Client: The target is bacterial queuine tRNA-ribosyltransferase: MFKITHKDNKTKARVGLLETPHGVIETPEFMPVGTQATVKALSSEDMKYCKAQVVLGNTYHLYLRPGMEVIKNAGGLHRFMSWDGPILTDSGGFQIFSLATLMKVKDKGVEFQSHVDGSKHFLTPEDVVNLQEELGSDIIMVLDECLKYPCPKDKAERSLELTTEWAKRSKKALKEVKGEGCRVKLFGIVQGSTYPDLRKKAAEELIKIGFDGYAIGGLSVGEPKDLMYEMMEDSVKYLPEDKPRYAMGIGMPHDFFNAIEMGVDMFDCVVPTRNGRNGAAYTNEGRLIVRNGEYSKDIRALSESCDCIVCKNYSRSYIRHLFNTEELLGLRLTSLHNVYFYVNLLRRIREAIKGGTFSELKEEFKNRVF

The starting minibinder is: SELEFIKEKAEEYVPRYRYQDGETIDDFVRKAAELKDSGDAFALIKFAERYMEPFDLAEFIFWIRNH

Modelled complex:
Amino acid sequence: MFKITHKDNKTKARVGLLETPHGVIETPEFMPVGTQATVKALSSEDMKYCKAQVVLGNTYHLYLRPGMEVIKNAGGLHRFMSWDGPILTDSGGFQIFSLATLMKVKDKGVEFQSHVDGSKHFLTPEDVVNLQEELGSDIIMVLDECLKYPCPKDKAERSLELTTEWAKRSKKALKEVKGEGCRVKLFGIVQGSTYPDLRKKAAEELIKIGFDGYAIGGLSVGEPKDLMYEMMEDSVKYLPEDKPRYAMGIGMPHDFFNAIEMGVDMFDCVVPTRNGRNGAAYTNEGRLIVRNGEYSKDIRALSESCDCIVCKNYSRSYIRHLFNTEELLGLRLTSLHNVYFYVNLLRRIREAIKGGTFSELKEEFKNRVF
Amino acid sequence: SELEFIKEKAEEYVPRYRYQDGETIDDFVRKAAELKDSGDAFALIKFAERYMEPFDLAEFIFWIRNH
Repeated sequence: MFKITHKDNKTKARVGLLETPHGVIETPEFMPVGTQATVKALSSEDMKYCKAQVVLGNTYHLYLRPGMEVIKNAGGLHRFMSWDGPILTDSGGFQIFSLATLMKVKDKGVEFQSHVDGSKHFLTPEDVVNLQEELGSDIIMVLDECLKYPCPKDKAERSLELTTEWAKRSKKALKEVKGEGCRVKLFGIVQGSTYPDLRKKAAEELIKIGFDGYAIGGLSVGEPKDLMYEMMEDSVKYLPEDKPRYAMGIGMPHDFFNAIEMGVDMFDCVVPTRNGRNGAAYTNEGRLIVRNGEYSKDIRALSESCDCIVCKNYSRSYIRHLFNTEELLGLRLTSLHNVYFYVNLLRRIREAIKGGTFSELKEEFKNRVF
Repeated sequence: SELEFIKEKAEEYVPRYRYQDGETIDDFVRKAAELKDSGDAFALIKFAERYMEPFDLAEFIFWIRNH
């Protein structure tokens, strides 16, 4: 069940509560990405420290390595990674279409060769639902097709027909596996490339099928940023207000403000950890590149307004030293800080919505360079 | 050019610590371009896998294979 508890009076921003089998998620919220059962370089204890409410996993990678037998023997993904909170898993479709070789889309599913060991595989929408259920995920995604930009409209239309059919099959498969009293949440995914009429059609068809929530997919795949926001709005405005809305693969801090203003509730991206491993730290003043020579003697924390354990205990000059000597600790500390920053930013946004100050908070970040 | 595009993506996705002693980004770019031009997608992916985390690899290959 999803319950809206607060609405902004000037925008479509809202605070909600999403109930899942392993806990309640207060939205808007960012989901740290734990592709192979780890938010890279960070433990589940680190995620609890950051106050993350939900962690994202990847079905394609986990299916291939370590494989479902290993995870089931451990008692499911929660026990395997020592995380007792909500887990969202994506379907792995993007990875199939990008990493797999000898890939063939067939009526029943997708045939492909594993990028890990070259083995042959066949996965149906039903198999993908079953895999996510066997992982023990709280929120699962339909299998869909992701297209690059630009895409001819006729190709986008055919892909949408396939994605809609797979969404129907995914919904049916979950009902058959779980039966009465199913608490696992299934999200449909709005596709349609950069064509407003296809985005509308996609949303309307998914609503007819009926899902626990609706993701907006196929964005940030090569299109200009302004077109991305246009297509996001053209997807969100047709979705039910009383269901969670999830912008997949989004984003930078500015993207959070723009999307939440449109009524988006959930986000994921690898930006905080990817950039953390590369020595970029996020602050309320913008992005800081810790390797820069100006920080060689700078004893200040990564972010002077931050209260995370990294900022309490380590200087910019120390972390710069760790990066210059290629020490793993530098990568870990910066990633931990960045995840803390992202989770805290979404918390601040939720509080601003509750207090009627969302627009003021957005204005505070207007000129920050990330 | 193809090499410039691959270098741009390598700068985005390949973290500095993944290059071995004495190896440069241009060494990576030349090998990636060679493997891409060979048409052997599996060889390209296995080569690039040594340089990137799984999520970054998927994005890098998405761009390189579609360019």

Consultant: All structures and binding changes here come from a model's prediction of each variant's interface, not from measurement.

Client: What does K46D/E49L do? In binder helix 3, Lys46 hydrogen-bonds to the backbone of target Val116, and Glu49 forms a salt bridge with target Arg65.

Consultant: Predicted affinity is lower, so the starting design remains the baseline. Neither new residue keeps a steady contact. Aspartate's side chain cannot donate lysine's hydrogen bond and leucine cannot pair with arginine, so either loss may contribute.

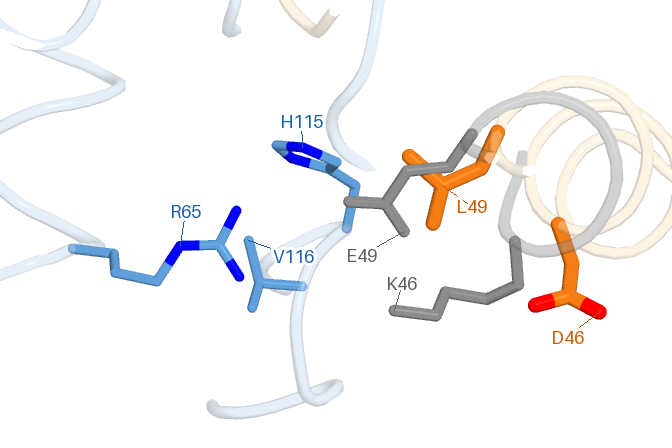
K46D/E49L with target Arg65, His115 and Val116; old side chains are gray, new ones orange and target residues blue. The close-ups each come from a single predicted structure, whose polar contacts are dashed; the description keeps to bonds found in a majority of the models.

Client: And D56T/L57I, in helix 4? Asp56 forms salt bridges with target Arg274 and Arg277, while Leu57 rests against target Leu99.

Consultant: This mutant ranks worse and is dropped. The model cannot place it reliably. Removing an acid beside arginines is a plausible cause, though isoleucine's different branching could also matter.

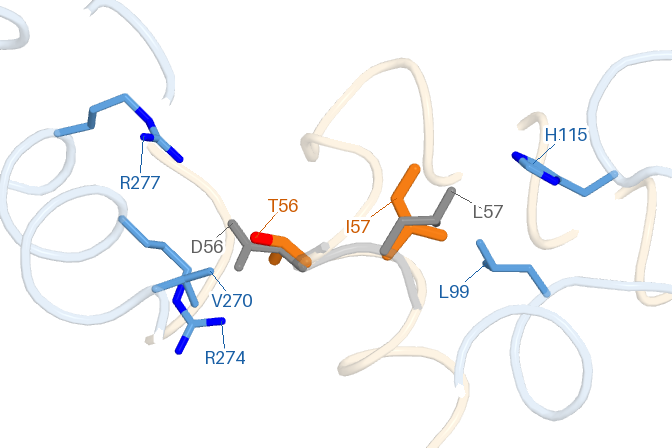
D56T/L57I with target Leu99, Arg274 and Arg277.

Client: What about P15Y? This loop proline only grazes target Asn278.

Consultant: It is predicted to be neutral and is not kept. Tyr15 reaches target Leu331 and binder Tyr17 meets target Glu326, but binder Arg16 stops packing against target Arg291. The gains and loss may cancel.

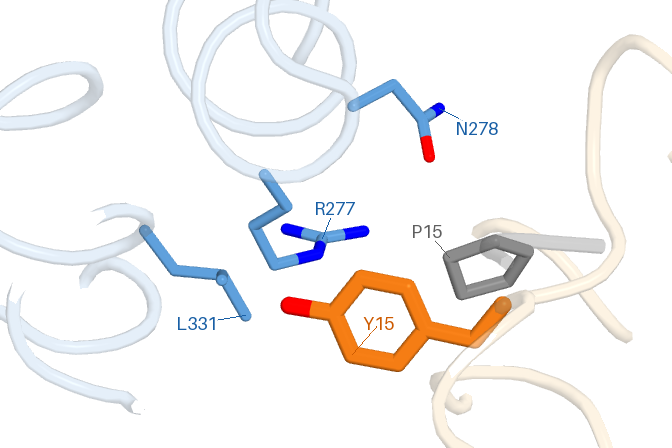
P15Y with target Arg277, Asn278 and Leu331.

Client: How does F42K/E53R fare? Phe42 in helix 3 lies against target His115 and Gly118, and loop residue Glu53 pairs with target Lys40.

Consultant: It is predicted to bind far worse, so the baseline stands. No dependable arrangement emerges. Losing an aromatic contact and bringing a positive charge toward Lys40 could both be costly.

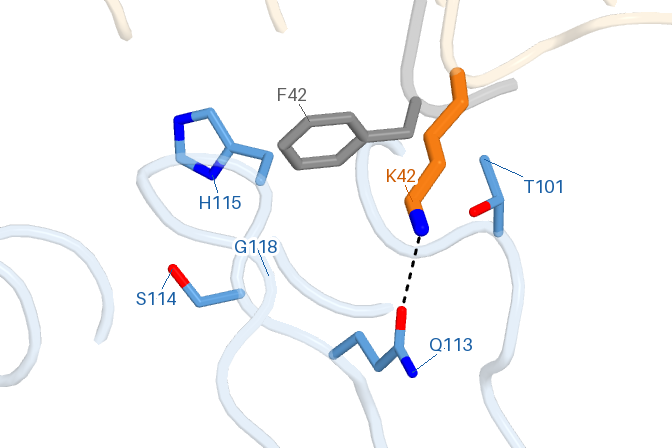
F42K with target Ser114, His115 and Gly118.

Client: And P15V/E49P? That replaces the proline skimming target Asn278 and the glutamate paired with target Arg65.

Consultant: The pair is expected to hurt and is discarded. Its placement is uncertain, but proline cannot keep the salt bridge and may distort helix 3. Valine's share is unknown.

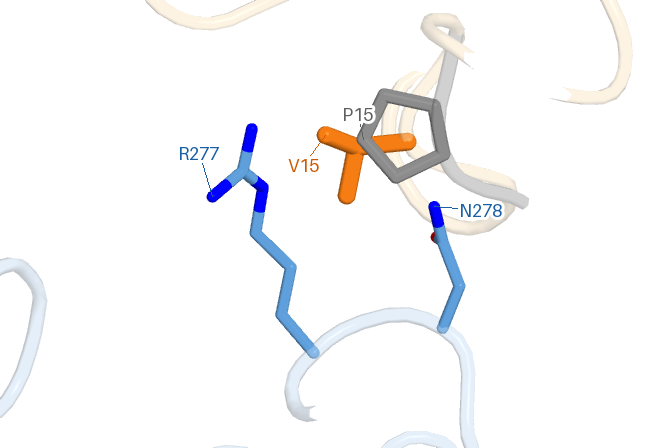
P15V with target Arg277 and Asn278.

Client: What happens with A41Q/P54Q? Ala41 in helix 3 brushes target Thr101, and Pro54, at the start of helix 4, sits against target Gln36 and His61.

Consultant: Predicted affinity is higher, and this becomes the baseline. Gln41 still only brushes Thr101, whereas Gln54 keeps proline's contacts and adds a hydrogen bond to target His115. An amide plausibly suits this polar patch, although neither mutation is seen alone.

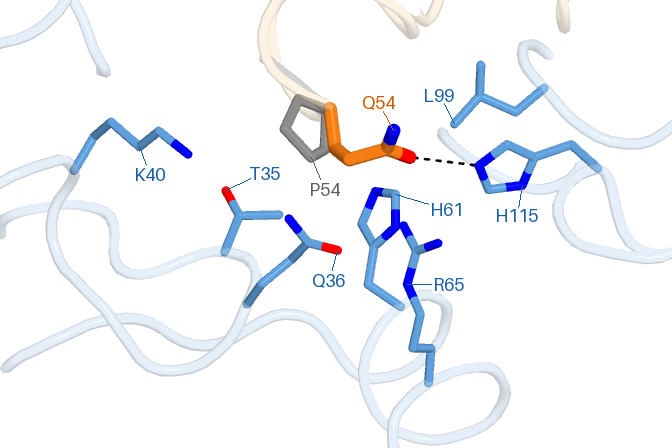
P54Q with target Gln36, His61 and His115.

Client: What about F55D? Phe55 in helix 4 touches target Val270.

Consultant: It is predicted to be beneficial and is carried forward. Asp55 still touches Val270 and now packs against and hydrogen-bonds to target Thr35, while binder Glu53 gains contact with target Arg277. With target Lys40 and Arg274 also nearby, a small acid probably suits this site better than a hydrophobic ring.

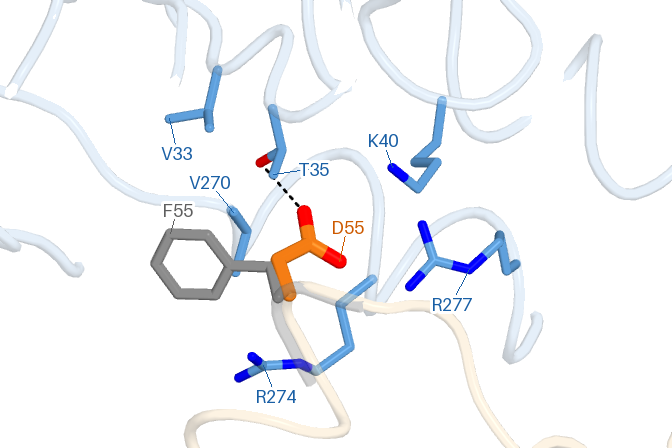
F55D with target Thr35, Lys40, Val270 and Arg277.

Client: And D55H/D56W? These aspartates engage target Thr35 and Val270, and Arg274 and Arg277, respectively.

Consultant: The mutant ranks far worse, so both aspartates stay. Its contacts cannot be read with confidence. It likely suffers from putting bulkier side chains with no negative charge against a basic surface.

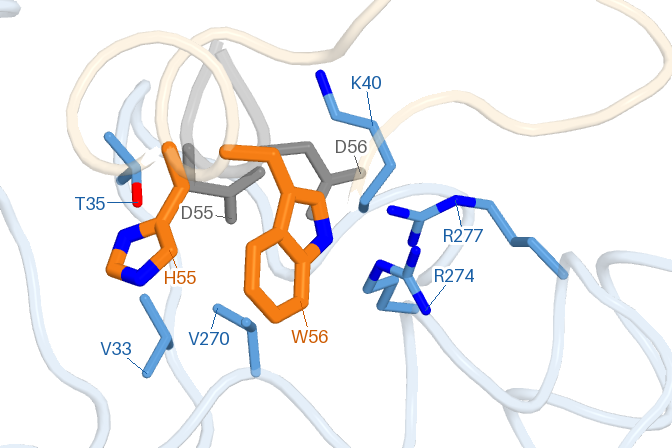
D55H/D56W with target Thr35, Lys40, Arg274 and Arg277.

Client: What does R16K do? Loop residue Arg16 lies against target Arg291, despite their like charges.

Consultant: Predicted affinity is about the same, and the baseline keeps arginine. Lys16 loses the packing but remains near Arg291, so any repulsion presumably persists. A salt bridge appears between binder Asp55 and target Lys40, without evident net benefit.

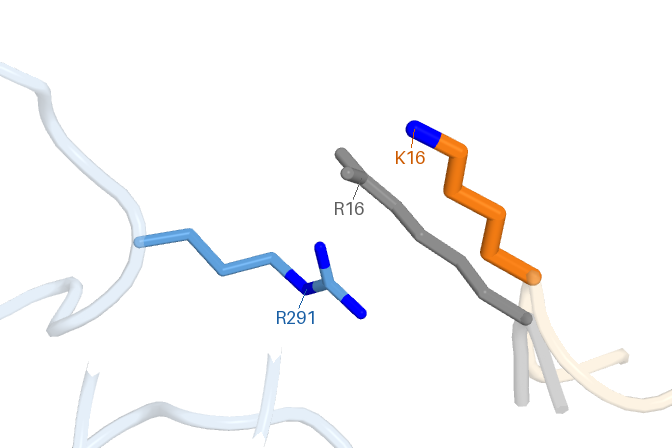
R16K with target Arg291.

Client: How about Y13A/R16K/F62L? Besides Arg16 at target Arg291, this changes Tyr13 in helix 1, which touches target Arg274, and Phe62 in helix 4, which contacts target Phe94, Lys148 and Val221.

Consultant: It is predicted to bind worse and is set aside. Ala13 has no steady contact, and Leu62 retains only Phe94. Binder Trp63 also loses target Val221, and binder Arg65 loses its hydrogen bond to target Ala100, although Asp55 again pairs with target Lys40. Since R16K alone looks neutral, shrinking one or both aromatics is the likely cause.

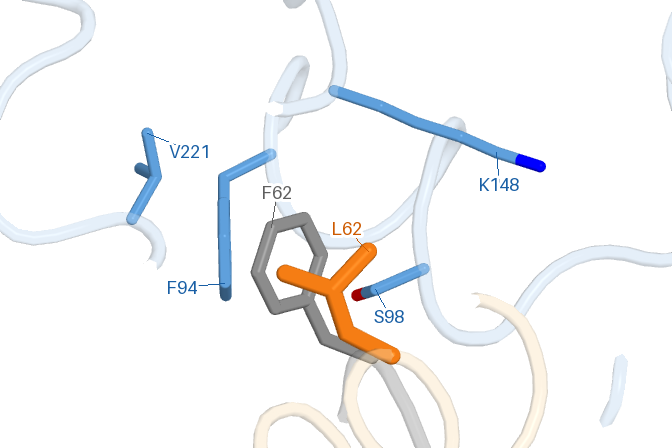
F62L with target Phe94, Lys148 and Val221.

Client: And E11R/I61M/W63F? Glu11 in helix 1 has no steady target contact. In helix 4, Ile61 touches target Leu99, and Trp63 lies on target Val221 and Gly222.

Consultant: This mutant ranks better and becomes the baseline. Arg11 stays unengaged, and Met61 keeps Leu99. Phe63 retains tryptophan's partners and adds target Lys148, through packing and a hydrogen bond from its own backbone. Binder Phe62 gains target Cys146 and Leu147, and Asp55 pairs with target Lys40, while binder Asn66 stops packing against Lys148. The smaller ring may let the helix end settle closer, but no single mutation can take the credit.

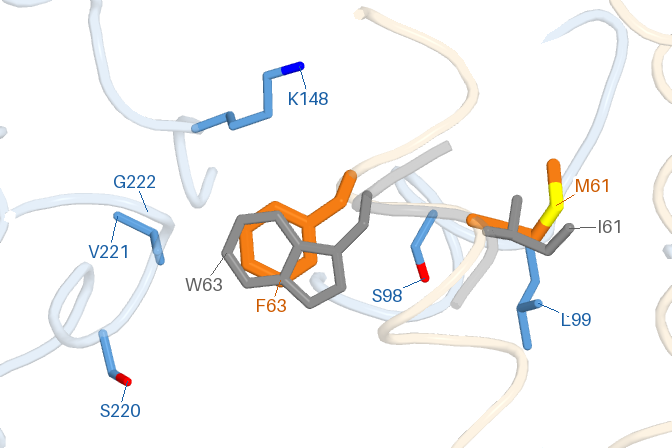
I61M/W63F with target Leu99, Lys148, Val221 and Gly222.

Client: What about R30E? Arg30 in helix 2 makes no lasting contact with the target.

Consultant: It ranks about level and is not adopted. Glu30 makes no lasting contact either, which probably explains why the charge reversal is tolerated. The backbone hydrogen bond from Phe63 to target Lys148 disappears, suggesting that bond is not crucial.

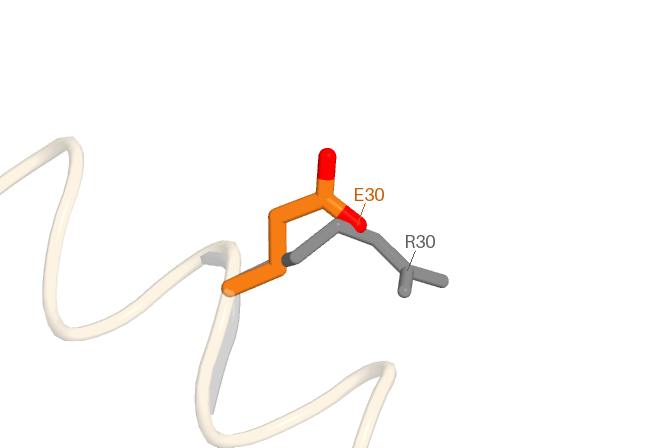
R30E, with no target residue close enough to draw.

Client: How does Q20K/D56W/N66S do? Loop residue Gln20 has no steady partner, Asp56 pairs with target Arg274 and Arg277, and the backbone of loop residue Asn66 hydrogen-bonds to target Lys148.

Consultant: Predicted affinity is much lower, and the baseline is unchanged. Lys20 remains unengaged, and Ser66 touches Lys148. Trp56 lies against Arg274 without the salt bridges, and neighboring Asp55 loses target Thr35 and Lys40. Binder Glu53 now pairs with Arg277, apparently too little to replace that polar network.

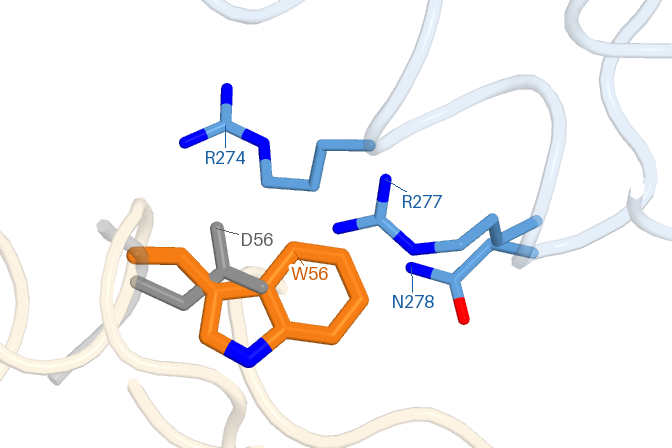
D56W with target Arg274, Arg277 and Asn278.

Client: And L3F/Y17D/D56W? Leu3 in helix 1 has no steady contact, loop residue Tyr17 rests on target Leu331, and Asp56 pairs with the same arginines.

Consultant: It is predicted to be strongly deleterious and is dropped. Phe3 finds no partner, Asp17 only grazes target Glu326, and Trp56 touches target Val270 and Arg274. Glu53 again pairs with target Arg277, and Arg16 moves away from target Arg291. Tyr13 loses Arg274, and Asp55 loses its hydrogen bond to target Thr35. Every mutant lacking Asp56 ranks worse, which implicates that acid, though it is never changed alone.

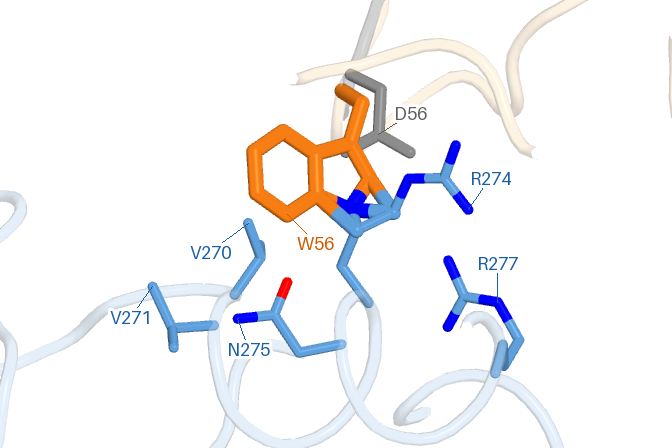
D56W with target Val270, Arg274 and Arg277.

Client: Which design ranks best overall?

Consultant: The one carrying E11R/A41Q/P54Q/F55D/I61M/W63F. It is predicted to bind far better than the start, with a confidently modelled interface.

Its sequence is: SELEFIKEKAREYVPRYRYQDGETIDDFVRKAAELKDSGDQFALIKFAERYMEQDDLAEFMFFIRNH

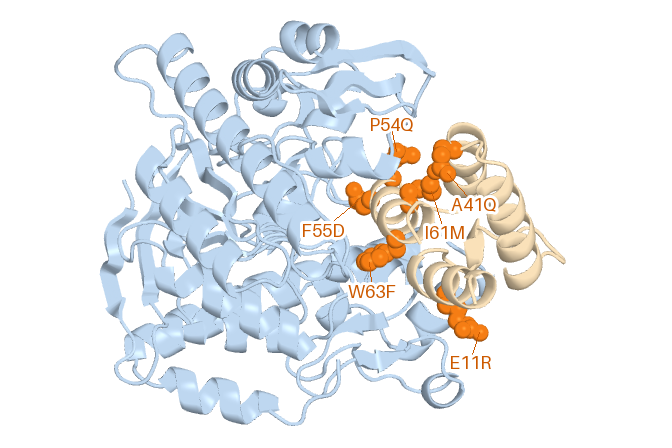
The final complex, with the target pale blue, the binder pale orange and side chains that differ from the start as orange spheres.

Client: What does this target want from a binder?

Consultant: The predictions favor an interface carried by helix 4, polar at its start and mostly hydrophobic farther along. They favor glutamine at binder position 54, hydrogen-bonding to target His115, and small acids at 55 and 56, facing target Thr35, Lys40, Arg274 and Arg277. Binder Glu59 also pairs with Arg274.

Nonpolar side chains at binder positions 45, 57, 58 and 61 surround target Leu99, while phenylalanines at 62 and 63 suit the surface around target Phe94, Lys148 and Val221. Binder Tyr13, Tyr17, Phe42 and Lys46 appear to support the edges.

The predictions disfavor mutants that trade the acids at 53, 55 and 56 for basic or bulky residues, shrink the aromatics at 13 and 62, strip helix 3 of its polar contacts or put proline within it. Those warnings come from combined mutations, so each position's share remains an inference.